# Side-chain edits in a minibinder against a Paraburkholderia universal stress protein

A tyrosine next to the N-terminus is the lone aromatic residue at this site on a universal stress protein from Paraburkholderia, a surface otherwise rich in leucine and arginine.

Target: MYRTILVAIDGSSSSRLALREAVRLAASTQGIVHAIHVVDHAPVFAYTDLDPVELVDAMRKSGRVLLADAEQACAAAHVTCHVELVEPATLSDDVASIVQRYAEQVHADLVVLGTHGRRGVRRLMLGSVAERFLRCSNCAVLLMRDDDSQERTPRD

Starting minibinder: HSVEYRLNVPEDPNEPIIFEAFFSDPDGDEVAEFVIKQYPFLPPKFTEEAGEDVIRYMKTLFPEYMTEEAIAEFRAMWAKAIEAVKAQ

In silico complex, binder last:
Amino acid sequence: MYRTILVAIDGSSSSRLALREAVRLAASTQGIVHAIHVVDHAPVFAYTDLDPVELVDAMRKSGRVLLADAEQACAAAHVTCHVELVEPATLSDDVASIVQRYAEQVHADLVVLGTHGRRGVRRLMLGSVAERFLRCSNCAVLLMRDDDSQERTPRD
Amino acid sequence: HSVEYRLNVPEDPNEPIIFEAFFSDPDGDEVAEFVIKQYPFLPPKFTEEAGEDVIRYMKTLFPEYMTEEAIAEFRAMWAKAIEAVKAQ
């Protein structure tokens, strides 16, 4: 149980926590981590004065850096890791649907998600993604939350 | 550090049985949530073996939360989830 773990990463602090916990659990179960980054094409339609090919390529490059970091974290923990940059197949694809479909493809036992994405979008959109996934998924789900009061000094 | 467990057994047998664990730091801020849904048309996820595996994994990830009291509460709630699946 929990030997095939899927984690979705987007560079947010909560997604970094999600990756860290997925790796720790996989290390304890001798399991596999699938780390994915979903390229959101929505900005292409919002920034019509930019070259869409260059914009998408920049987003892809950024996503590959995140996935390389995930590979390094898994390697450091001696955890088998598969990374993939995932893009919407249709205009109606959202992050939750893509994560759901990927989880089914790899037969994930557990999906680990951050509940807050990048700071500019962490409110409703990111909570909406996690909540939609919970309603659609048959996998066990671990949600990691970032502390909104920023980084903290240990109390004791 | 605290963990709280919830079990929702719906009146509608077509709705899933939902087990949740909420982990809160000493400041009372929720830091993690663990969720398992059991749909009636899927193989049972609530078994004694699965529950012991979940305890082991929660002890690995959240050792400061998994006191003897928290483990006992987990087992009690998990047993109710097992019985709810059998009743359906």

The binder's third strand pairs with the target strand running from Val141 to Arg145, while its first helix lies across target Met1, Tyr2 and Leu25. All structures and effects come from computational prediction, and none is confirmed by experiment. Each candidate is made from, and compared with, the best design so far, called the template.

## 1. D53I

D53I ranks worse than the starting design, which remains the template. Binder Asp53, in the first helix, only grazes target Met1. The isoleucine variant cannot be placed reliably on the target, and so marginal an original contact does not explain the drop.

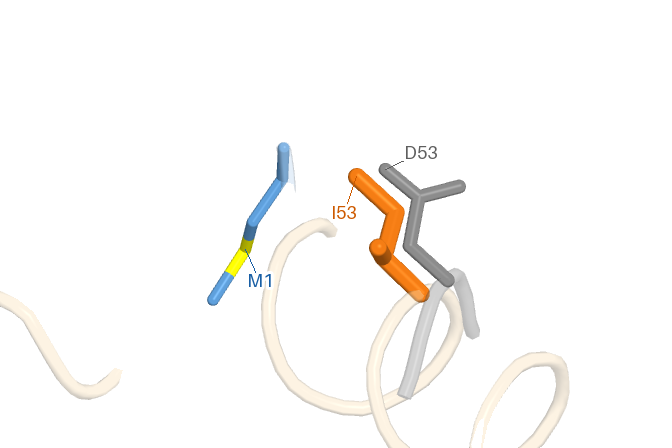
D53I beside target Met1, with the old side chain in gray, the new one in orange and the target in blue. Here and below, any dashes link polar atoms that lie close in one sampled model; the text follows the consensus of the predictions, so the two can differ.

## 2. F34I and L61E

The predicted effect of F34I with L61E is strongly negative, and neither is kept. In the template, strand residue Phe34 rests on target Tyr2, and helix residue Leu61 meets target Glu21 and Leu25. The candidate has no dependable binding geometry. A glutamate near Glu21 could be repelled, but the two edits cannot be judged separately.

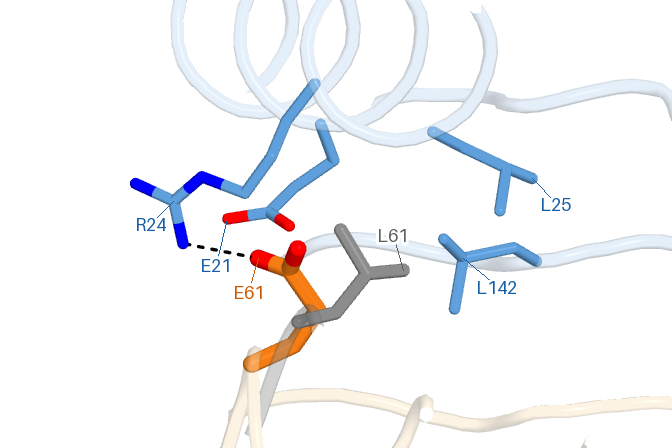
L61E with target Glu21, Arg24, Leu25 and Leu142.

## 3. F62Y

F62Y ranks worse and is set aside. Phe62, in a binder loop, lies against target Leu142. An added hydroxyl may suit this nonpolar contact poorly, although the modelled complex is too uncertain to show where it goes.

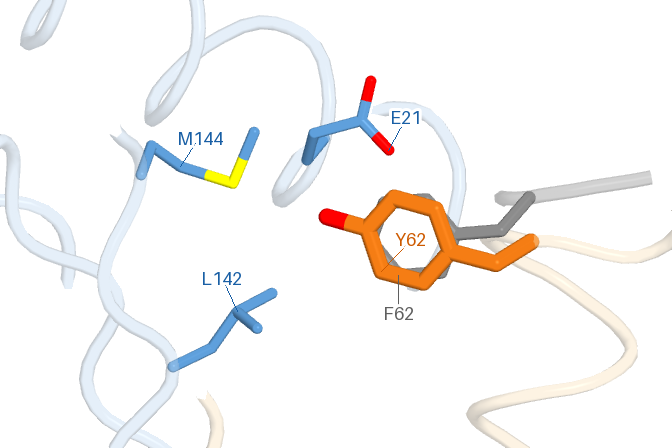
F62Y with target Glu21, Leu142 and Met144.

## 4. F34L

F34L ranks better and becomes the template. The side chain at this third-strand position changes partners from target Tyr2 to Leu142, and binder Lys37 gains a hydrogen bond to the backbone of target Ser137. The smaller leucine probably fits more easily against the paired target strand than the ring does.

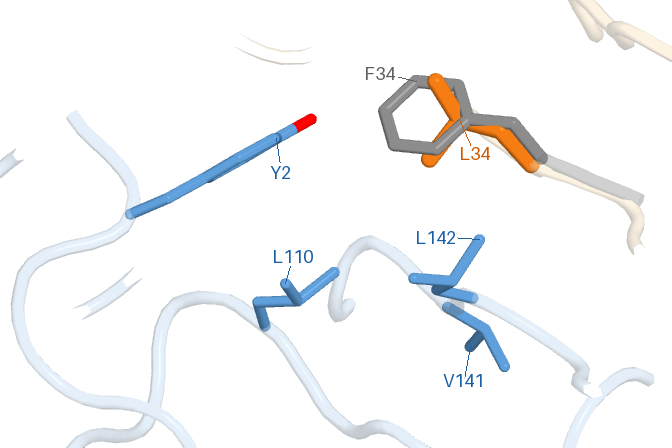
F34L among target Tyr2, Leu110, Val141 and Leu142.

## 5. V31A and T60S

Together, V31A and T60S rank far worse, so the template stands. Both positions keep their backbone hydrogen bonds, strand residue 31 with target Arg145 and helix residue 60 with target Arg24. Binder Lys45 replaces Tyr39 against target Asn138, and binder Lys37 gains contact with target Leu134. These shifts hardly explain so large a loss. Alanine may support the strand less well than valine, but neither edit is tested alone.

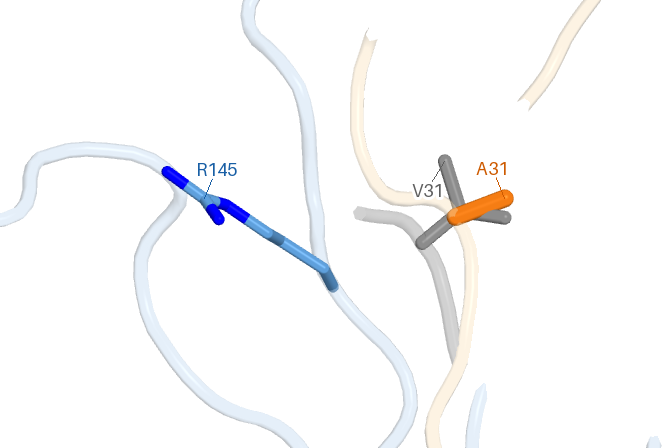
V31A beside target Arg145.

## 6. F62Y

On the template carrying Leu34, F62Y has a strongly negative predicted effect and is dropped. Binder Phe62 contacts target Leu142 and Met144, whereas tyrosine instead hydrogen-bonds to target Glu21. Binder Leu61 also loses its contact with Glu21. The new polar bond apparently fails to repay the lost hydrophobic packing, which agrees with candidate 3.

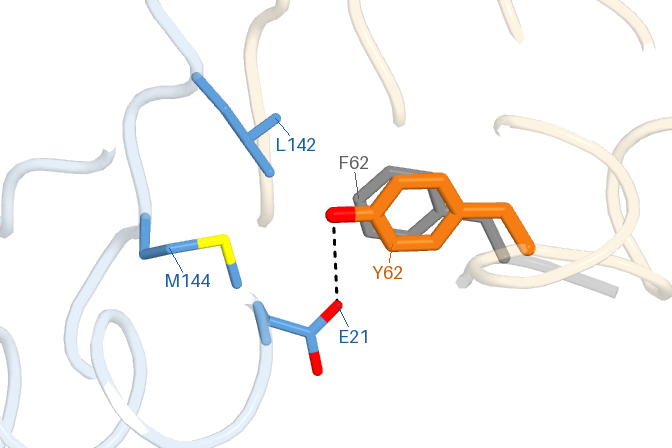
F62Y alongside target Glu21, Leu142 and Met144.

## 7. D29A

D29A leaves the ranking about level and is not adopted. Binder loop residue Asp29 touches target Arg119 and forms a salt bridge with Arg152, but also sits near the target's negatively charged Asp147. Alanine merely brushes target Arg118. Removing an attraction and a repulsion together may cancel out.

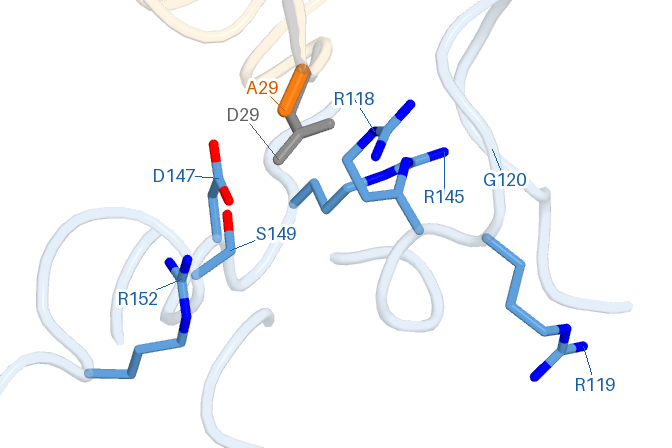
D29A with nearby target residues, including Arg118, Arg119, Asp147 and Arg152.

## 8. E33L

The predicted effect of E33L is positive, and the edit joins the template. Like the glutamate, binder Leu33 pairs its backbone with target Leu143 and lies against that residue. A nonpolar side chain is plausibly the better neighbour for this leucine. Nearby, binder Asp29 gains a salt bridge with target Arg145, Glu30 gains backbone pairing with target Arg122, and Asp25 is no longer close to target Asp147, all of which may contribute.

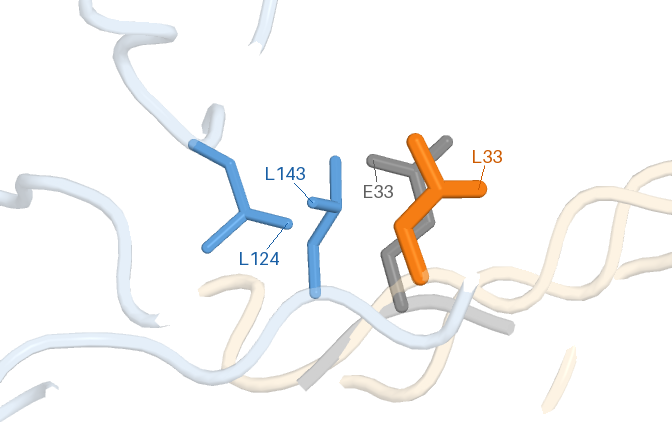
E33L with target Leu124 and Leu143.

## 9. Y57L and T60W

The candidate combining Y57L and T60W ranks better, and both helix edits carry forward. Binder Leu57 retains the tyrosine's contacts with target Tyr2 and Leu25, but gives up Met1, Thr29 and a hydrogen bond to the Tyr2 backbone. Binder Trp60 covers target Leu25 and Ser28, while the backbone bond to Arg24 disappears. Binder Leu61 loses contact with Leu25. This comparison alone cannot assign the gain to either edit.

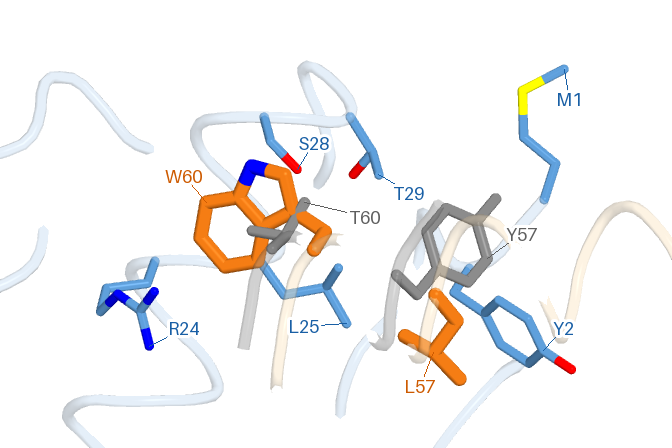
Y57L and T60W with target Met1, Tyr2, Arg24, Leu25, Ser28 and Thr29.

## 10. E30S

E30S is roughly neutral, leaving the template unchanged. Serine at this binder loop position preserves the contacts with target Arg123 and Leu124 and the hydrogen bonds to Leu124 and Arg145. Backbone pairing with target Arg122 is lost, while binder Asp29 picks up target Arg119 and Gly120. The loop seems able to manage without the glutamate's length or charge.

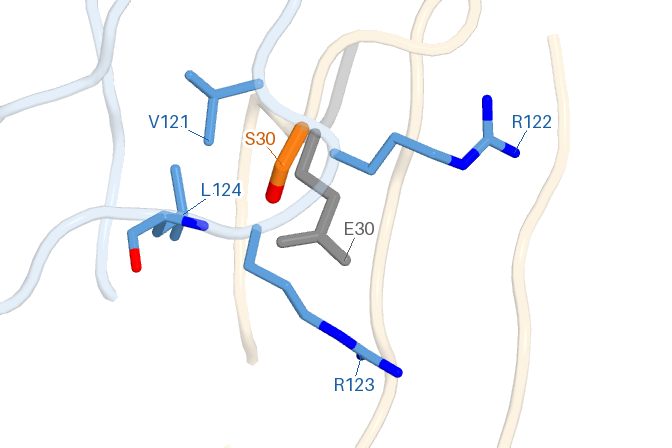
E30S beside target Val121, Arg122, Arg123 and Leu124.

## 11. D27S and L57R

Pairing D27S with L57R ranks worse, and both are discarded. Binder loop residue 27 keeps its backbone hydrogen bond to target Arg122. In the helix, Arg57 still meets target Tyr2 and Leu25 and also reaches Thr29. Placing a charge on this largely nonpolar patch may be costly, but so may removing an acid near Arg122, and the pair leaves the cause open.

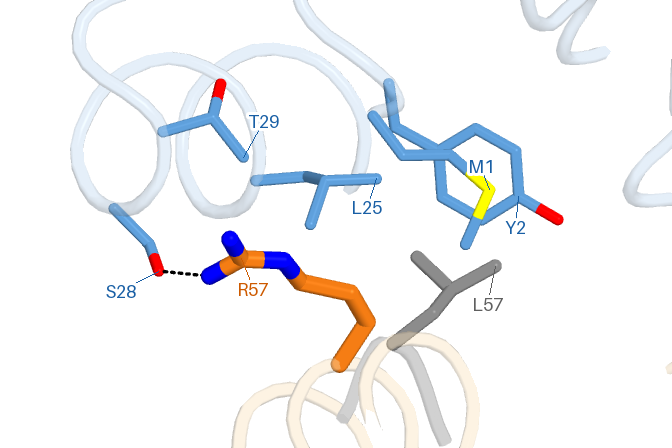
L57R with target Met1, Tyr2, Leu25, Ser28 and Thr29.

## 12. K45D

K45D has a negative predicted effect, so lysine stays. Aspartate in this binder loop maintains the hydrogen bond to the backbone of target Asn138 and adds contact with Ser137, but the binder shifts on the target. Its Glu30 loses hydrogen bonds to target Arg122 and Leu124, and its Lys37 loses the bond to target Leu134. The shorter, oppositely charged side chain may hold its local contact at the expense of others.

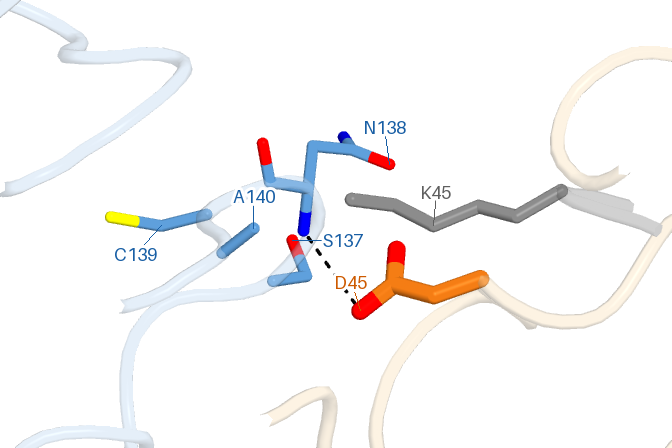
K45D beside target Ser137, Asn138, Cys139 and Ala140.

## 13. W60T

W60T, which restores the original threonine, ranks better and gives the new template. Binder Thr60 regains the backbone hydrogen bond to target Arg24 and still touches Leu25. Binder Leu61 returns to Leu25, Asp53 meets target Tyr2, and Tyr39 meets target Asn138, suggesting that tryptophan hinders close seating of the helix. This candidate differs from candidate 8 only by Y57L, so the gain in candidate 9 is best credited to that edit.

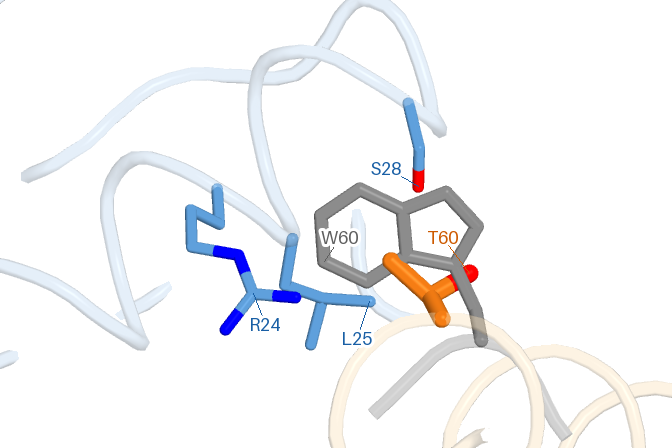
W60T with target Arg24, Leu25 and Ser28.

## 14. T60I

With T60I the ranking is essentially unchanged, and threonine is retained. Binder Ile60 keeps the backbone bond to target Arg24 and the contact with Leu25, and extends to Ser28. Both side chains are compact and beta-branched, so the threonine hydroxyl appears dispensable.

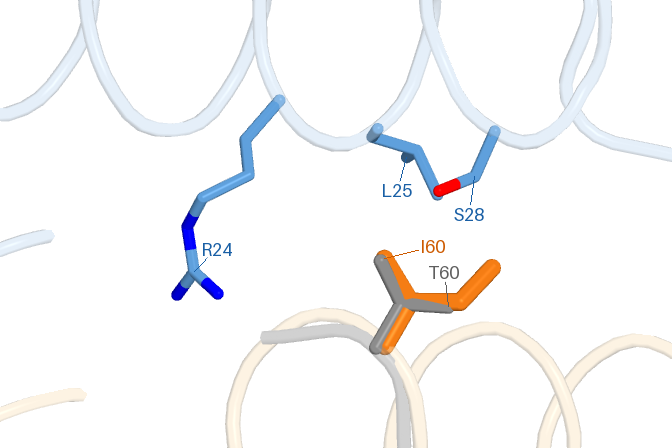
T60I with target Arg24, Leu25 and Ser28.

## 15. R6E

R6E makes no clear difference and is not carried forward. Arg6, on the binder's first strand, lies near the like charge of target Arg123, while glutamate finds no lasting target partner. Any repulsion relieved here is probably minor.

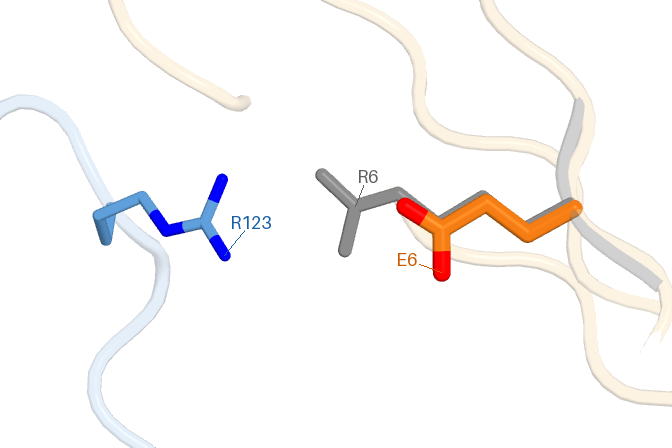
R6E near target Arg123.

## 16. L57M

L57M ranks about even with the template, which keeps leucine. Methionine at this helix position contacts the same target residues, Tyr2 and Leu25. The patch seems to accept either of these similarly sized nonpolar side chains.

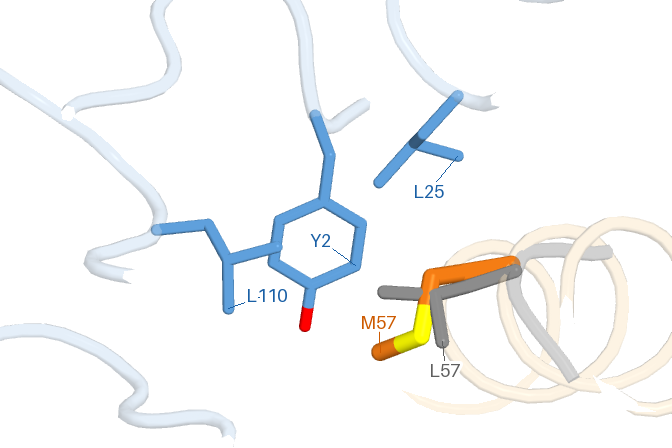
L57M with target Tyr2, Leu25 and Leu110.

## The best design and what the target favors

Candidate 13 is the best overall and ranks far better than the start, with a confidently predicted interface. Its net edits are E33L, F34L and Y57L.

Final minibinder: HSVEYRLNVPEDPNEPIIFEAFFSDPDGDEVALLVIKQYPFLPPKFTEEAGEDVIRLMKTLFPEYMTEEAIAEFRAMWAKAIEAVKAQ

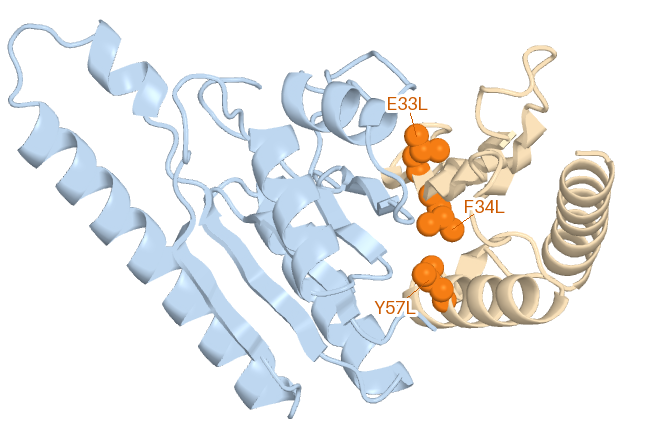
The final complex, with the target in pale blue, the binder in pale orange and side chains that differ from the start as orange spheres.

The predictions favor a binder strand whose residues 31, 33 and 35 pair with the backbone of target Arg145, Leu143 and Val141. Leucine is preferred to glutamate at 33, against target Leu143, and to phenylalanine at 34, against target Leu142. Binder Phe62 completes this nonpolar cover over Leu142 and Met144, while binder Lys37 and Lys45 supply hydrogen bonds to the target backbone from Leu134 to Asn138.

On the binder helix, the predictions favor leucine or methionine at 57, facing target Tyr2 and Leu25, and threonine or isoleucine at 60, with Leu61 alongside. Binder positions 6, 29 and 30 tolerate the charge changes tried.

The side chains to avoid are tyrosine at 57 or 62, tryptophan at 60, aspartate at 45 and isoleucine at 53. Charges at 57 or 61 and smaller residues at 31 or 60 also warrant caution, though that evidence comes only from paired edits. Overall, predicted binding is best with an intact strand pairing and medium-sized nonpolar side chains facing the target's leucines.